# Sequence determinants of a modelled minibinder interface on a prolyl 4-hydroxylase-type domain

The target was a prolyl 4-hydroxylase alpha subunit Fe(2+) 2OG dioxygenase domain-containing protein from a marine metagenome. Enzymes of this family use iron and 2-oxoglutarate to hydroxylate proline residues. The binder was a 68-residue minibinder. All structures and binding effects described here were computed, not measured.

Target sequence: MKLKPDATIKIIDNWLDADLIDHLSEKFLYHYPHRFVEKSINTKPIMYSYDFNPGDTLMDFLSRKVQSQITSKHTLTFTRIYFNVAHPGMNGMFHVDSKDPNAGPSIMLMVTPKGKGGEFYYRPDPHDHLCTEKVEYEQNRLLIFDAHLEHYGASFKDTPRITLVFKTYVESK

Starting binder sequence: MKRAINRAVMRLIIKNGDDALEVSVEEAVEVYREVAELFGDDYEPTEEDIEEFEKEFREEKEELEEAR

This is the structural model for those sequences.
């Protein structure tokens, strides 16, 4: 399957300084406590995560950088900032990030160096589950997409895969 | 290491254009300290390192204001 240009997902490569992303990769993998994440109905947890507390200085600035790259008439609240850790064999499953009509975009930064596999798979048409597209994993690649987009991340076959995720909500007046 | 930290922080803050003008020097220094910690486990910037960063940050903000 070849990647096609898709306006549904905004892709920004080399989003952070190259040395910064490498230090984040090491820090997220080795220096934070990971916990199990329950992934789907009836299945065991198959991925680890870490949630940042509100007020984390660096994450607040990263969220400001993200917000500057989203064109919107509405102010966004960043409701959750966390990273996922998928070891080989810890594939995701198709899901949406929110069913709330007022959810803002979801944002994902690909943090760890590229291993084998690790694509981001998505279904651009919610009414056609047979149409599956993909975005290749690249370290330091930012994806911005609708919270209602059906998607999942495949694990690498050989190394840990870490993605930093920002969830948003459209502020009501 | 100091130059790498400065570059990383400046890229994080300044590449946001008008948003950079809304970042106070105090906030920028907080980010500088956080990034410095990421670059070295026990690295603590000296007062001189922080003052030099502040100077560079103020200069970049002035350039952004002039370009408006």
């Amino acid at each position: 399957m070849k990647l096609k240009p898709d306006a549904t997902i905004k892709i920004i490569d080399n989003w952070l300084d190259a040395d910064l992303i490498d230090h984040l990769s090491e820090k997220f993998l080795y220096h934070y406590p990971h916990r199990f994440v329950e992934k789907s109905i009836n299945t065991k947890p198959i991925m680890y995560s870490y949630d940042f507390n509100p007020g984390d200085t660096l994450m607040d600035f990263l969220s400001r950088k993200v917000q500057s790259q989203i064109t919107s008439k509405h102010t966004l609240t960043f409701t959750r900032i966390y990273f996922n850790v998928a070891h080989p064999g810890m594939n995701g499953m198709f899901h949406v990030d929110s069913k709330d009509p007022n959810a803002g975009p979801s944002i994902m930064l690909m943090v760890t160096p590229k291993g084998k596999g690790g694509e981001f798979y998505y279904r651009p048409d919610p009414h056609d589950h047979l149409c599956t597209e993909k975005v290749e994993y690249e370290q330091n690649r930012l994806l911005i997409f609708d919270a209602h987009l059906e998607h999942y991340g495949a694990s690498f076959k050989d190394t840990p895969r870490i993605t930093l995720v920002f969830k948003t909500y459209v502020e009501s007046k | 290491m100091k130059r790498a930290i400065n570059r990383a922080v400046m890229r994080l803050i300044i590449k946001n254009g008008d948003d950079a003008l809304e970042v106070s020097v105090e906030e920028a220094v907080e980010v500088y300290r956080e990034v410095a910690e990421l670059f070295g486990d026990d690295y603590e910037p000296t007062e001189e390192d922080i003052e030099e960063f502040e100077k560079e940050f103020r200069e970049e903000k002035e350039e952004l204001e002039e370009a408006r």

The starting design was modelled against two helical stretches of the target, one running from D19 to H31 and the other from T57 to Q69, together with the loop residues N14 to D17. Helix 1 of the binder placed R7 in salt bridges with target D17 and D19, while the side chain of R11 hydrogen-bonded to the backbone of target N14. Binder I13, V23 and V31 all lay against target F61, and E27 formed a salt bridge with target R64. At the far end of helix 3, L38 rested on target L24 and K27, F39 covered target D19, L20 and H23, and D41 in the following loop formed a salt bridge with target K27. Each candidate below was compared with the current lead, which at the outset was this design.

## 1. K to D at position 15

The first candidate carried K to D at position 15. Its binding strength seemed far lower than that of the current lead, according to the prediction. K15 sits on helix 1, where it made only marginal contact with target K65. With D in its place, the model no longer settled on a definite bound arrangement. An acidic residue near a lysine would not ordinarily be expected to do harm, so the contacts left this result unexplained. The starting design remained the lead.

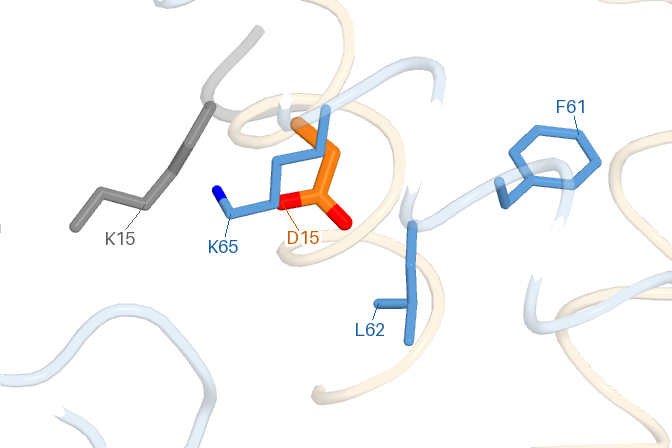
Close-up of K to D at position 15, with the variant laid onto the earlier design's pose: old side chain gray, new one orange, and target residues F61, L62 and K65 blue. Throughout, dashed lines are the polar contacts of just the one model drawn; the description keeps to bonds found in a majority of the models.

## 2. E to A at position 34

In our computational screen, E to A at position 34 was predicted to strengthen binding. This helix 3 residue touched target T57 before the substitution and still did so afterwards. Elsewhere, L12 gained contact with target F61 and L38 with target L58. The backbone hydrogen bond to target H23 passed from L38 to F39. A small, uncharged side chain may suit this largely apolar surface better than a carboxylate, although that is an inference. The substitution was carried forward in the new lead.

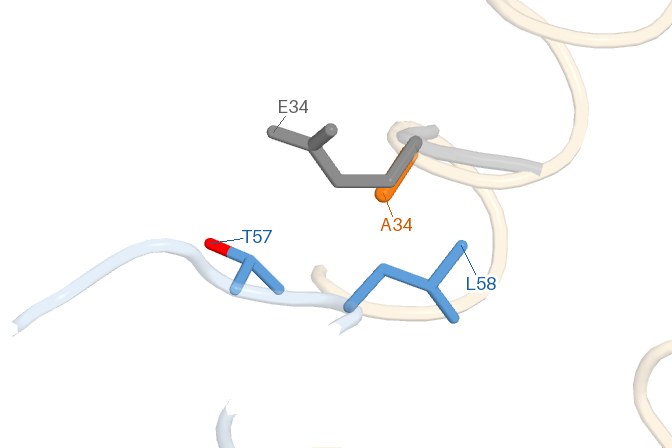
Close-up of E to A at position 34, with target residues T57 and L58.

## 3. R to K at position 11 and L to F at position 12

R to K at position 11 and L to F at position 12, applied together to this binder, yielded a much looser predicted binder of the target. In the current lead, R11 formed a salt bridge with target D17, and its neighbour L12 lay against target F61 and K65. Neither new residue could be assigned contacts, because the complex was not placed with confidence. K keeps the positive charge of R, so the larger aromatic ring of F is perhaps the likelier source of trouble, but the pair was not separated here. The lead was unchanged.

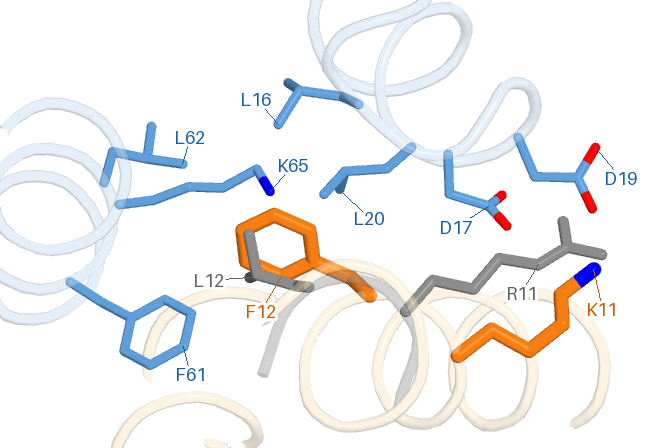
Close-up of L to F at position 12 and R to K at position 11, with target residues L16, D17, D19, L20, F61, L62 and K65.

## 4. E to Q at position 22 and A to G at position 34

The fourth candidate combined E to Q at position 22 with A to G at position 34, and was predicted to bind the target far more loosely. E22, on helix 2, had only grazed target R64, whereas A34 on helix 3 lay against target T57. The model gave no dependable placement for the double variant. G has no side chain to offer T57 and tends to loosen helices, which may have contributed, though E to Q at position 22 cannot be excluded. The lead retained E22 and A34.

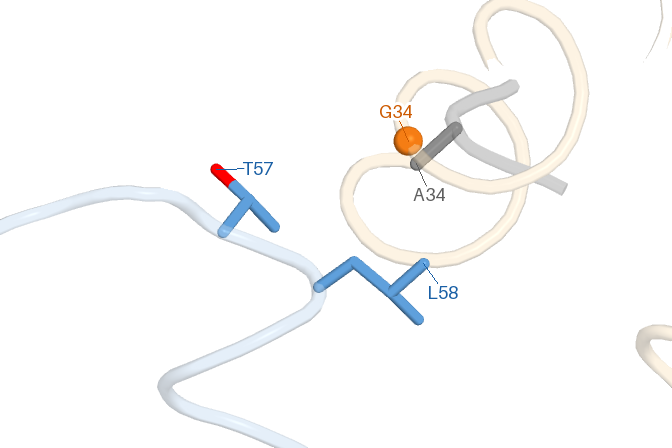
Close-up of A to G at position 34, with target residues T57 and L58.

## 5. V to N at position 31

From what the model said, V to N at position 31 likely diminished binding, and by a wide margin. V31 lies on helix 3 and faced target F61. N31 remained in contact with the same ring, and the only recorded loss was the backbone hydrogen bond from F39 to target H23. Replacing an aliphatic side chain with a polar amide might be thought unfavourable here, but the surviving contact did not account for so large a fall. V31 was kept.

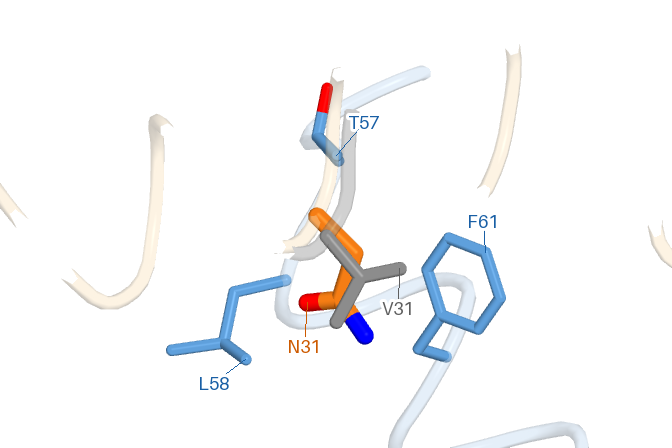
Close-up of V to N at position 31, with target residues T57, L58 and F61.

## 6. D to N at position 19 and E to K at position 22

Binding strength for the candidate with D to N at position 19 and E to K at position 22 seemed about level with that of the current lead, as modelled. Both residues belong to helix 2. Binder D19 had only brushed target S68, and E22 target R64; after substitution neither made a lasting contact. The backbone hydrogen bond to target H23 moved from F39 back to L38. Such slight original contacts probably left little to lose, even when a charge was removed or reversed. The lead was not replaced.

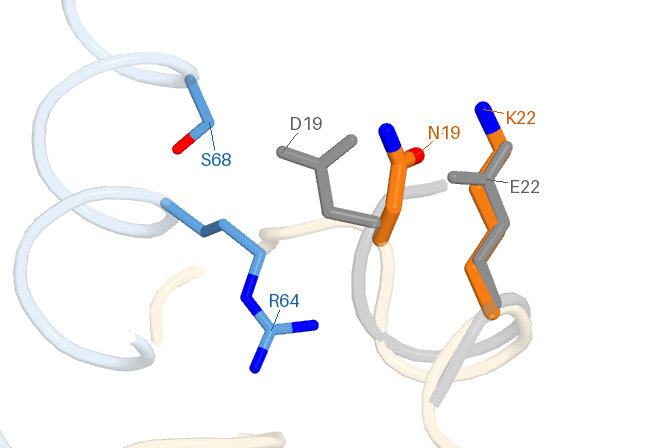
Close-up of D to N at position 19 and E to K at position 22, with target residues R64 and S68.

## 7. V to I at position 35

In our computational screen, V to I at position 35 was predicted to weaken binding. V35, on helix 3, contacted target L20, and the larger I35 reached both L20 and L58. N16 also gained a hydrogen bond to target S68. Against this, L38 lost its contact with L58, possibly because the added bulk at position 35 took over that surface. The contact changes were otherwise close to balanced and did not explain the net loss. V35 stayed in the lead.

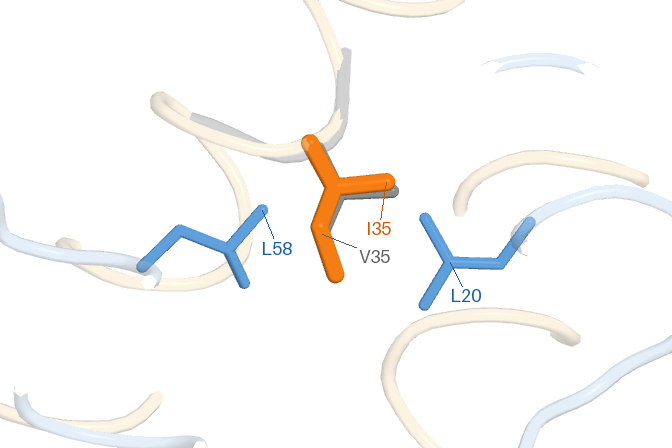
Close-up of V to I at position 35, with target residues L20 and L58.

## 8. D to L at position 19

D to L at position 19, applied to this binder, yielded a tighter predicted binder of the target. Binder D19 had made only a slight contact with target S68. L19 instead lay across target F61, R64 and K65, probably because its larger apolar side chain could cover the ring and the carbon chains of the two basic residues. L12 gained a backbone hydrogen bond to K65, and L38 gained contact with target H23. L38 lost L58, however, and F39 lost its backbone hydrogen bond to H23. This design became the current lead.

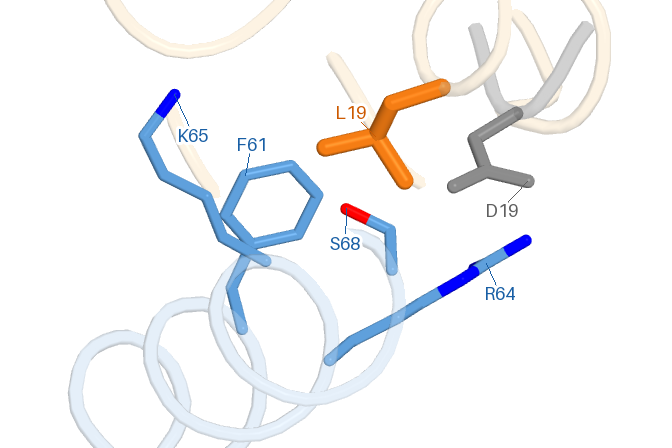
Close-up of D to L at position 19, with target residues F61, R64, K65 and S68.

## 9. E to K at position 30 and L to N at position 38

The next candidate carried E to K at position 30 and L to N at position 38, both on helix 3, and was predicted to bind the target far more loosely. Position 30 had a glancing contact with target T57 before and after. Position 38 changed more: L38 had covered target H23, L24 and K27, while N38 met only H31. F39 also lost target D19 and L20, and the backbone hydrogen bond from L12 to K65 disappeared. The polar side chain of N was probably a poor replacement in this apolar patch, although the two substitutions were not tested apart. The lead stood.

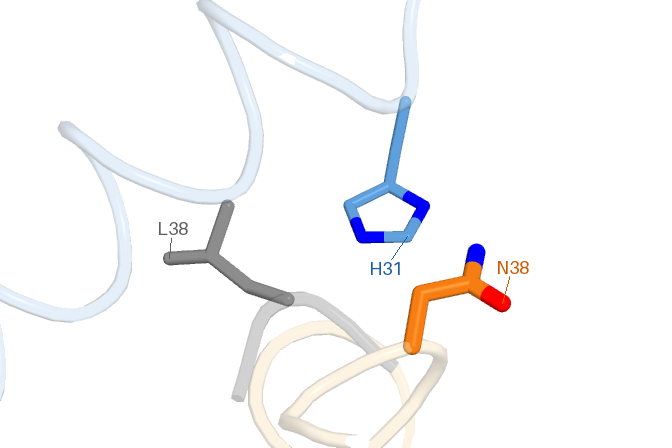
Close-up of L to N at position 38, with the old binder laid onto the new pose, and target residue H31.

## 10. L to Y at position 12 and V to E at position 23

From what the model said, L to Y at position 12 together with V to E at position 23 likely diminished binding severely. In the lead, L12 on helix 1 covered target L20, F61 and K65, and V23, in the loop before helix 3, also touched F61. The model could not fix the double variant in any reliable position. Both substitutions introduced polar groups where aliphatic side chains had met F61, a plausible reason for the loss, but their separate effects remained unknown. Neither was carried forward.

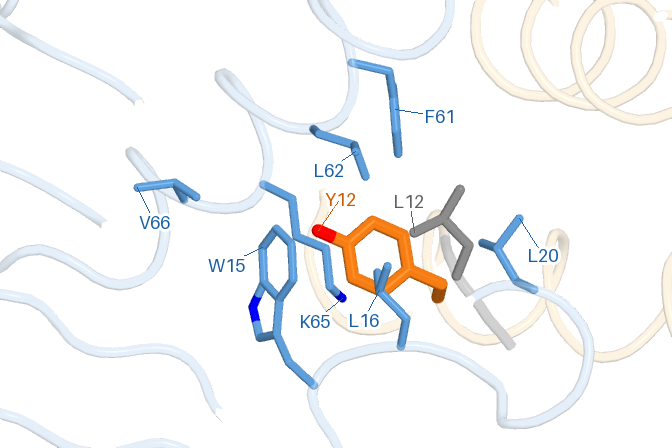
Close-up of L to Y at position 12, with the variant laid onto the earlier design's pose, and target residues W15, L16, L20, F61, L62, K65 and V66.

## 11. L to I at position 12 and L to T at position 38

Binding strength for the candidate with L to I at position 12 and L to T at position 38 seemed far lower than that of the current lead, again by prediction. L12 was in contact with target L20, F61 and K65, and L38 with target H23, L24 and K27. No trustworthy complex was obtained from which to read the new contacts. T is shorter and more polar than L, so the change at position 38 may have cost apolar cover; the pairing left the part played by I12 open. Both leucines were retained.

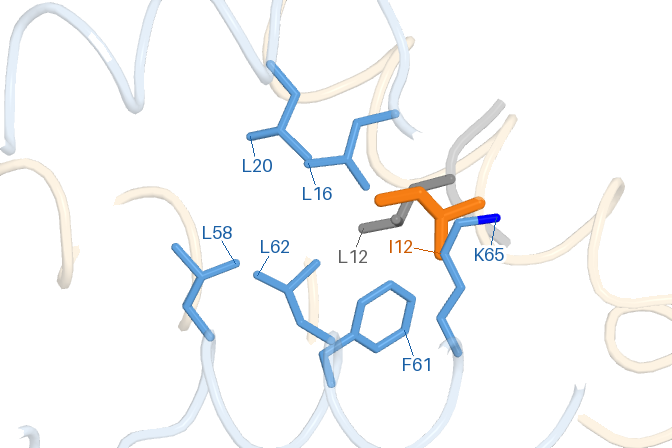
Close-up of L to I at position 12, with target residues L16, L20, L58, F61, L62 and K65.

## 12. E to R at position 30 and E to A at position 37

In our computational screen, E to R at position 30 with E to A at position 37 was predicted to leave binding about unchanged. Both lie on helix 3. R30 kept the faint contact with target T57 that E30 had made, and A37 gave up an equally faint one with target K27. E27 gained contact with F61 while L12 lost its backbone hydrogen bond to K65. The minor role of both side chains at the interface probably explains the tolerance. The lead was not replaced.

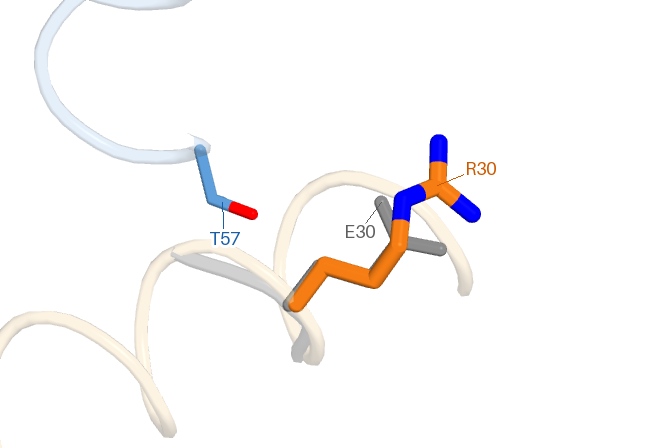
Close-up of E to R at position 30, with target residue T57.

## 13. R to E at position 3 and L to I at position 38

R to E at position 3 and L to I at position 38, applied together to this binder, yielded a tighter predicted binder of the target. Position 3, near the start of helix 1, touched nothing on the target with either residue. I38 retained target H23, L24 and K27 and added L58, so the branched apolar side chain appeared to suit this patch, though the gain belonged to the pair. R11 exchanged its salt bridge with target D17 for a side-chain hydrogen bond to the backbone of N14 and contact with L16. L12 also reached target L62. Both substitutions entered the new lead.

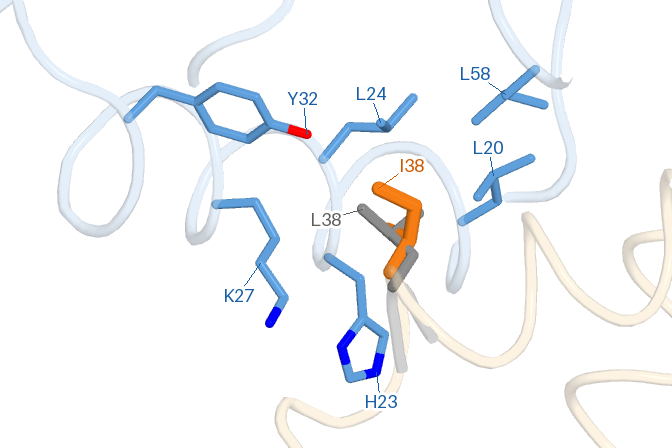
Close-up of L to I at position 38, with target residues L20, H23, L24, K27, Y32 and L58.

## 14. L to I at position 12 and K to D at position 15

The candidate with L to I at position 12 and K to D at position 15 was predicted to bind the target more tightly. I12 kept target F61 and L62 but released K65, and D15 made no lasting contact. R11 gained a backbone hydrogen bond to K65, N16 a hydrogen bond to target Q69, and E27 contact with F61, whereas I13 and L19 both lost F61. Each substitution had previously appeared in a much weaker candidate, K to D alone on the starting design and L to I beside T38. Their effects therefore seemed to depend on the surrounding sequence, and the contacts did not show why. Both were carried forward in the new lead.

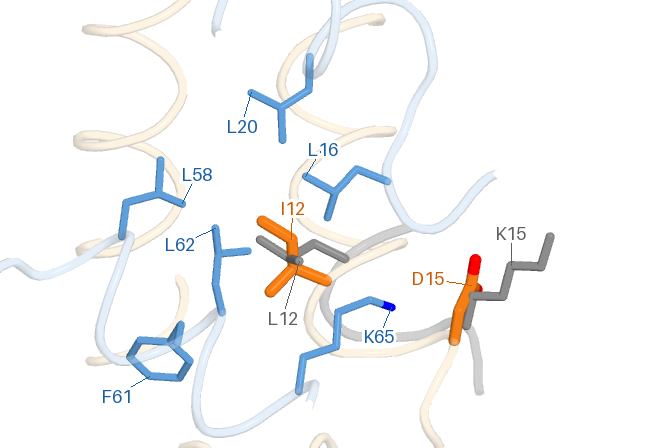
Close-up of L to I at position 12 and K to D at position 15, with target residues L16, L20, L58, F61, L62 and K65.

## 15. N to T at position 16 and I to V at position 50

From what the model said, N to T at position 16 with I to V at position 50 likely had almost no effect on binding. At the end of helix 1, N16 had hydrogen-bonded to target Q69; T16 hydrogen-bonded to K65 instead and rested against it. Position 50, on helix 4, was away from the target throughout. A34 lost contact with L58. One polar contact had apparently been traded for another of similar worth. The lead kept N16 and I50.

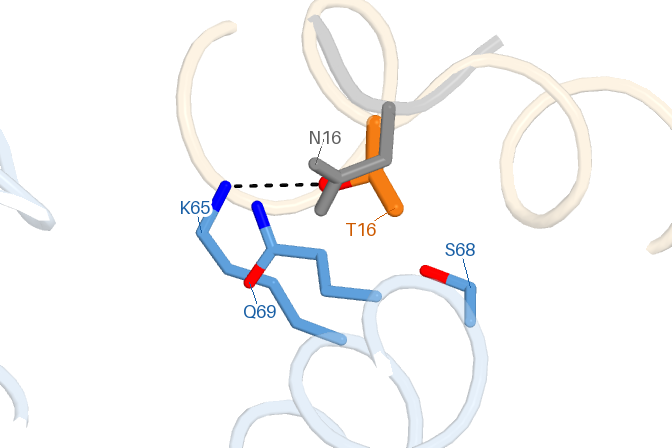
Close-up of N to T at position 16, with target residues K65, S68 and Q69.

## 16. R to K at position 11 and V to N at position 31

Binding strength for the candidate with R to K at position 11 and V to N at position 31 seemed about level with that of the current lead, as modelled. K11 reproduced every contact of R11: the side-chain hydrogen bond to the backbone of N14, the contacts with L16 and D17, and the backbone hydrogen bond to K65. The retained positive charge beside target D17 probably helped. N31 still touched F61, as it had in the earlier, much weaker candidate, so the cost of N at this position was not constant across backgrounds. I13 regained F61, D15 formed a salt bridge with K65, and E27 lost F61. The lead was unchanged.

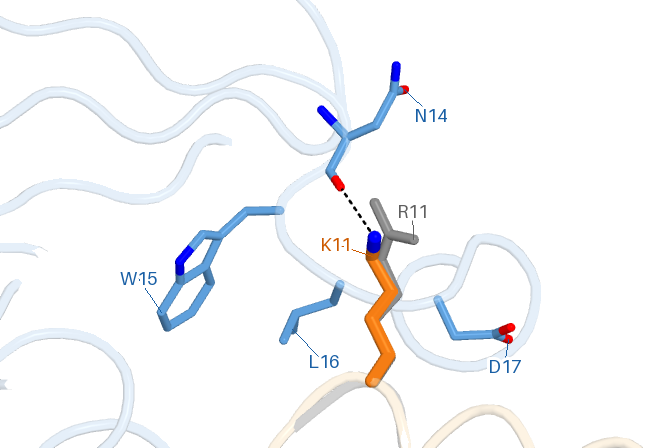
Close-up of R to K at position 11, with target residues N14, W15, L16 and D17.

## 17. N to T at position 16 and R to L at position 58

In our computational screen, N to T at position 16 with R to L at position 58 was predicted to leave binding about unchanged. T16 lay against target K65, this time without a hydrogen bond, and the bond from N16 to Q69 was lost. Position 58, on helix 4, had no contact with the target in either form. The Q69 hydrogen bond therefore appeared to be dispensable. The lead again stayed as it was.

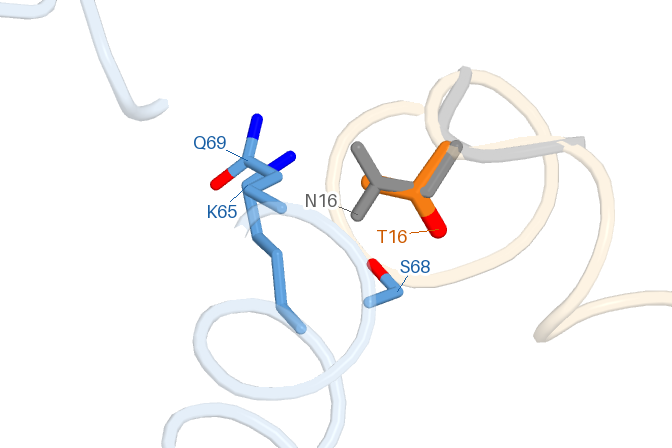
Close-up of N to T at position 16, with target residues K65, S68 and Q69.

## 18. A to H at position 8 and N to D at position 16

A to H at position 8 and N to D at position 16, applied together to this binder, yielded a much looser predicted binder of the target. A8, on helix 1, lay close against target D17 and L20, and N16 hydrogen-bonded to Q69. The model found no convincing bound arrangement for the double variant. The far larger side chain of H may not have fitted where A had made close contact, but a contribution from D16 could not be ruled out. Neither substitution was adopted.

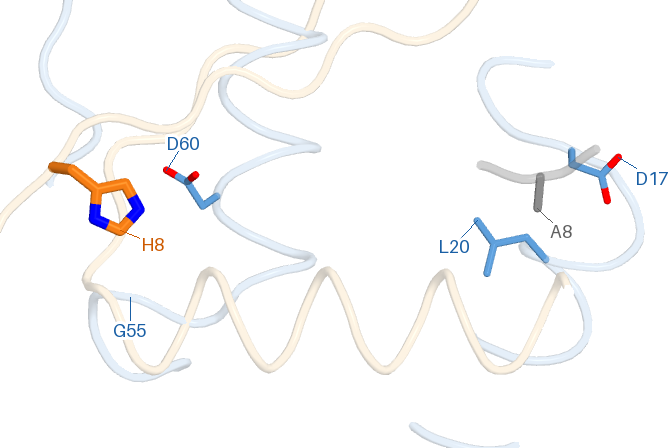
Close-up of A to H at position 8, with the variant laid onto the earlier design's pose, and target residues D17, L20, G55 and D60.

## The final design

The best design overall was the lead established with I12 and D15, which also carried E3, L19, A34 and I38. It was predicted to bind far more strongly than the starting design, and its modelled interface was well defined.

Final binder sequence: MKEAINRAVMRIIIDNGDLALEVSVEEAVEVYRAVAEIFGDDYEPTEEDIEEFEKEFREEKEELEEAR

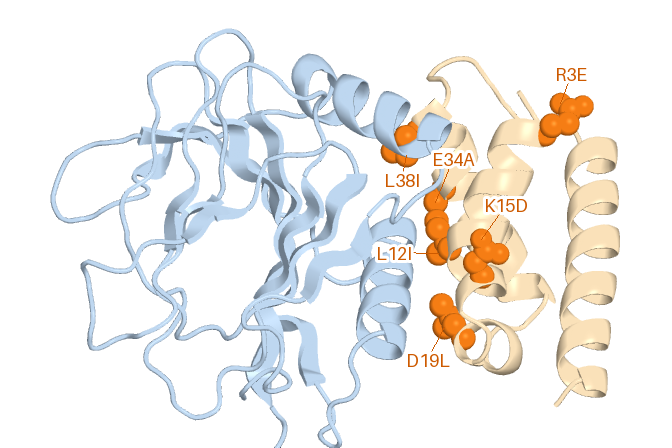
The whole final complex, with the target pale blue, the binder pale orange, and the side chains that differ from the starting design shown as orange spheres.

## What this target wants from a binder

The predictions favored an apolar centre facing target F61, with charged contacts around it. Position 12 called for an aliphatic residue: I was accepted in the final background, while the candidates containing F or Y there fell far behind, each alongside a second substitution. V23 and V31 also faced F61. E at position 23 appeared only in a failing pair, and N at position 31 was costly alone but tolerated later with K11, so an aliphatic residue is the safer choice at both rather than a proven requirement. L at position 19 gave a gain of its own by covering target R64 and K65.

On helix 3, position 38 favored a branched aliphatic side chain over target H23, L24, K27 and L58; the candidates with N or T there were much weaker, though never tested singly. Position 34 favored small A over E, and G is best avoided. Position 35 favored V over the bulkier I.

The charged rim called for a basic residue at position 11, near target D17, where R and K both served in the final background. R7 facing target D17 and D19, E27 facing R64, and D41 facing K27 persisted in the final model, but were never varied. A small residue at position 8 seems prudent, given the poor result for the pair containing H. Positions 16, 22, 30 and 37 tolerated some changes with little predicted effect, which makes them weaker levers for improvement. Finally, D at position 15 was harmful in one background and part of a gain in another, so the predictions favor retesting substitutions as the surrounding sequence changes.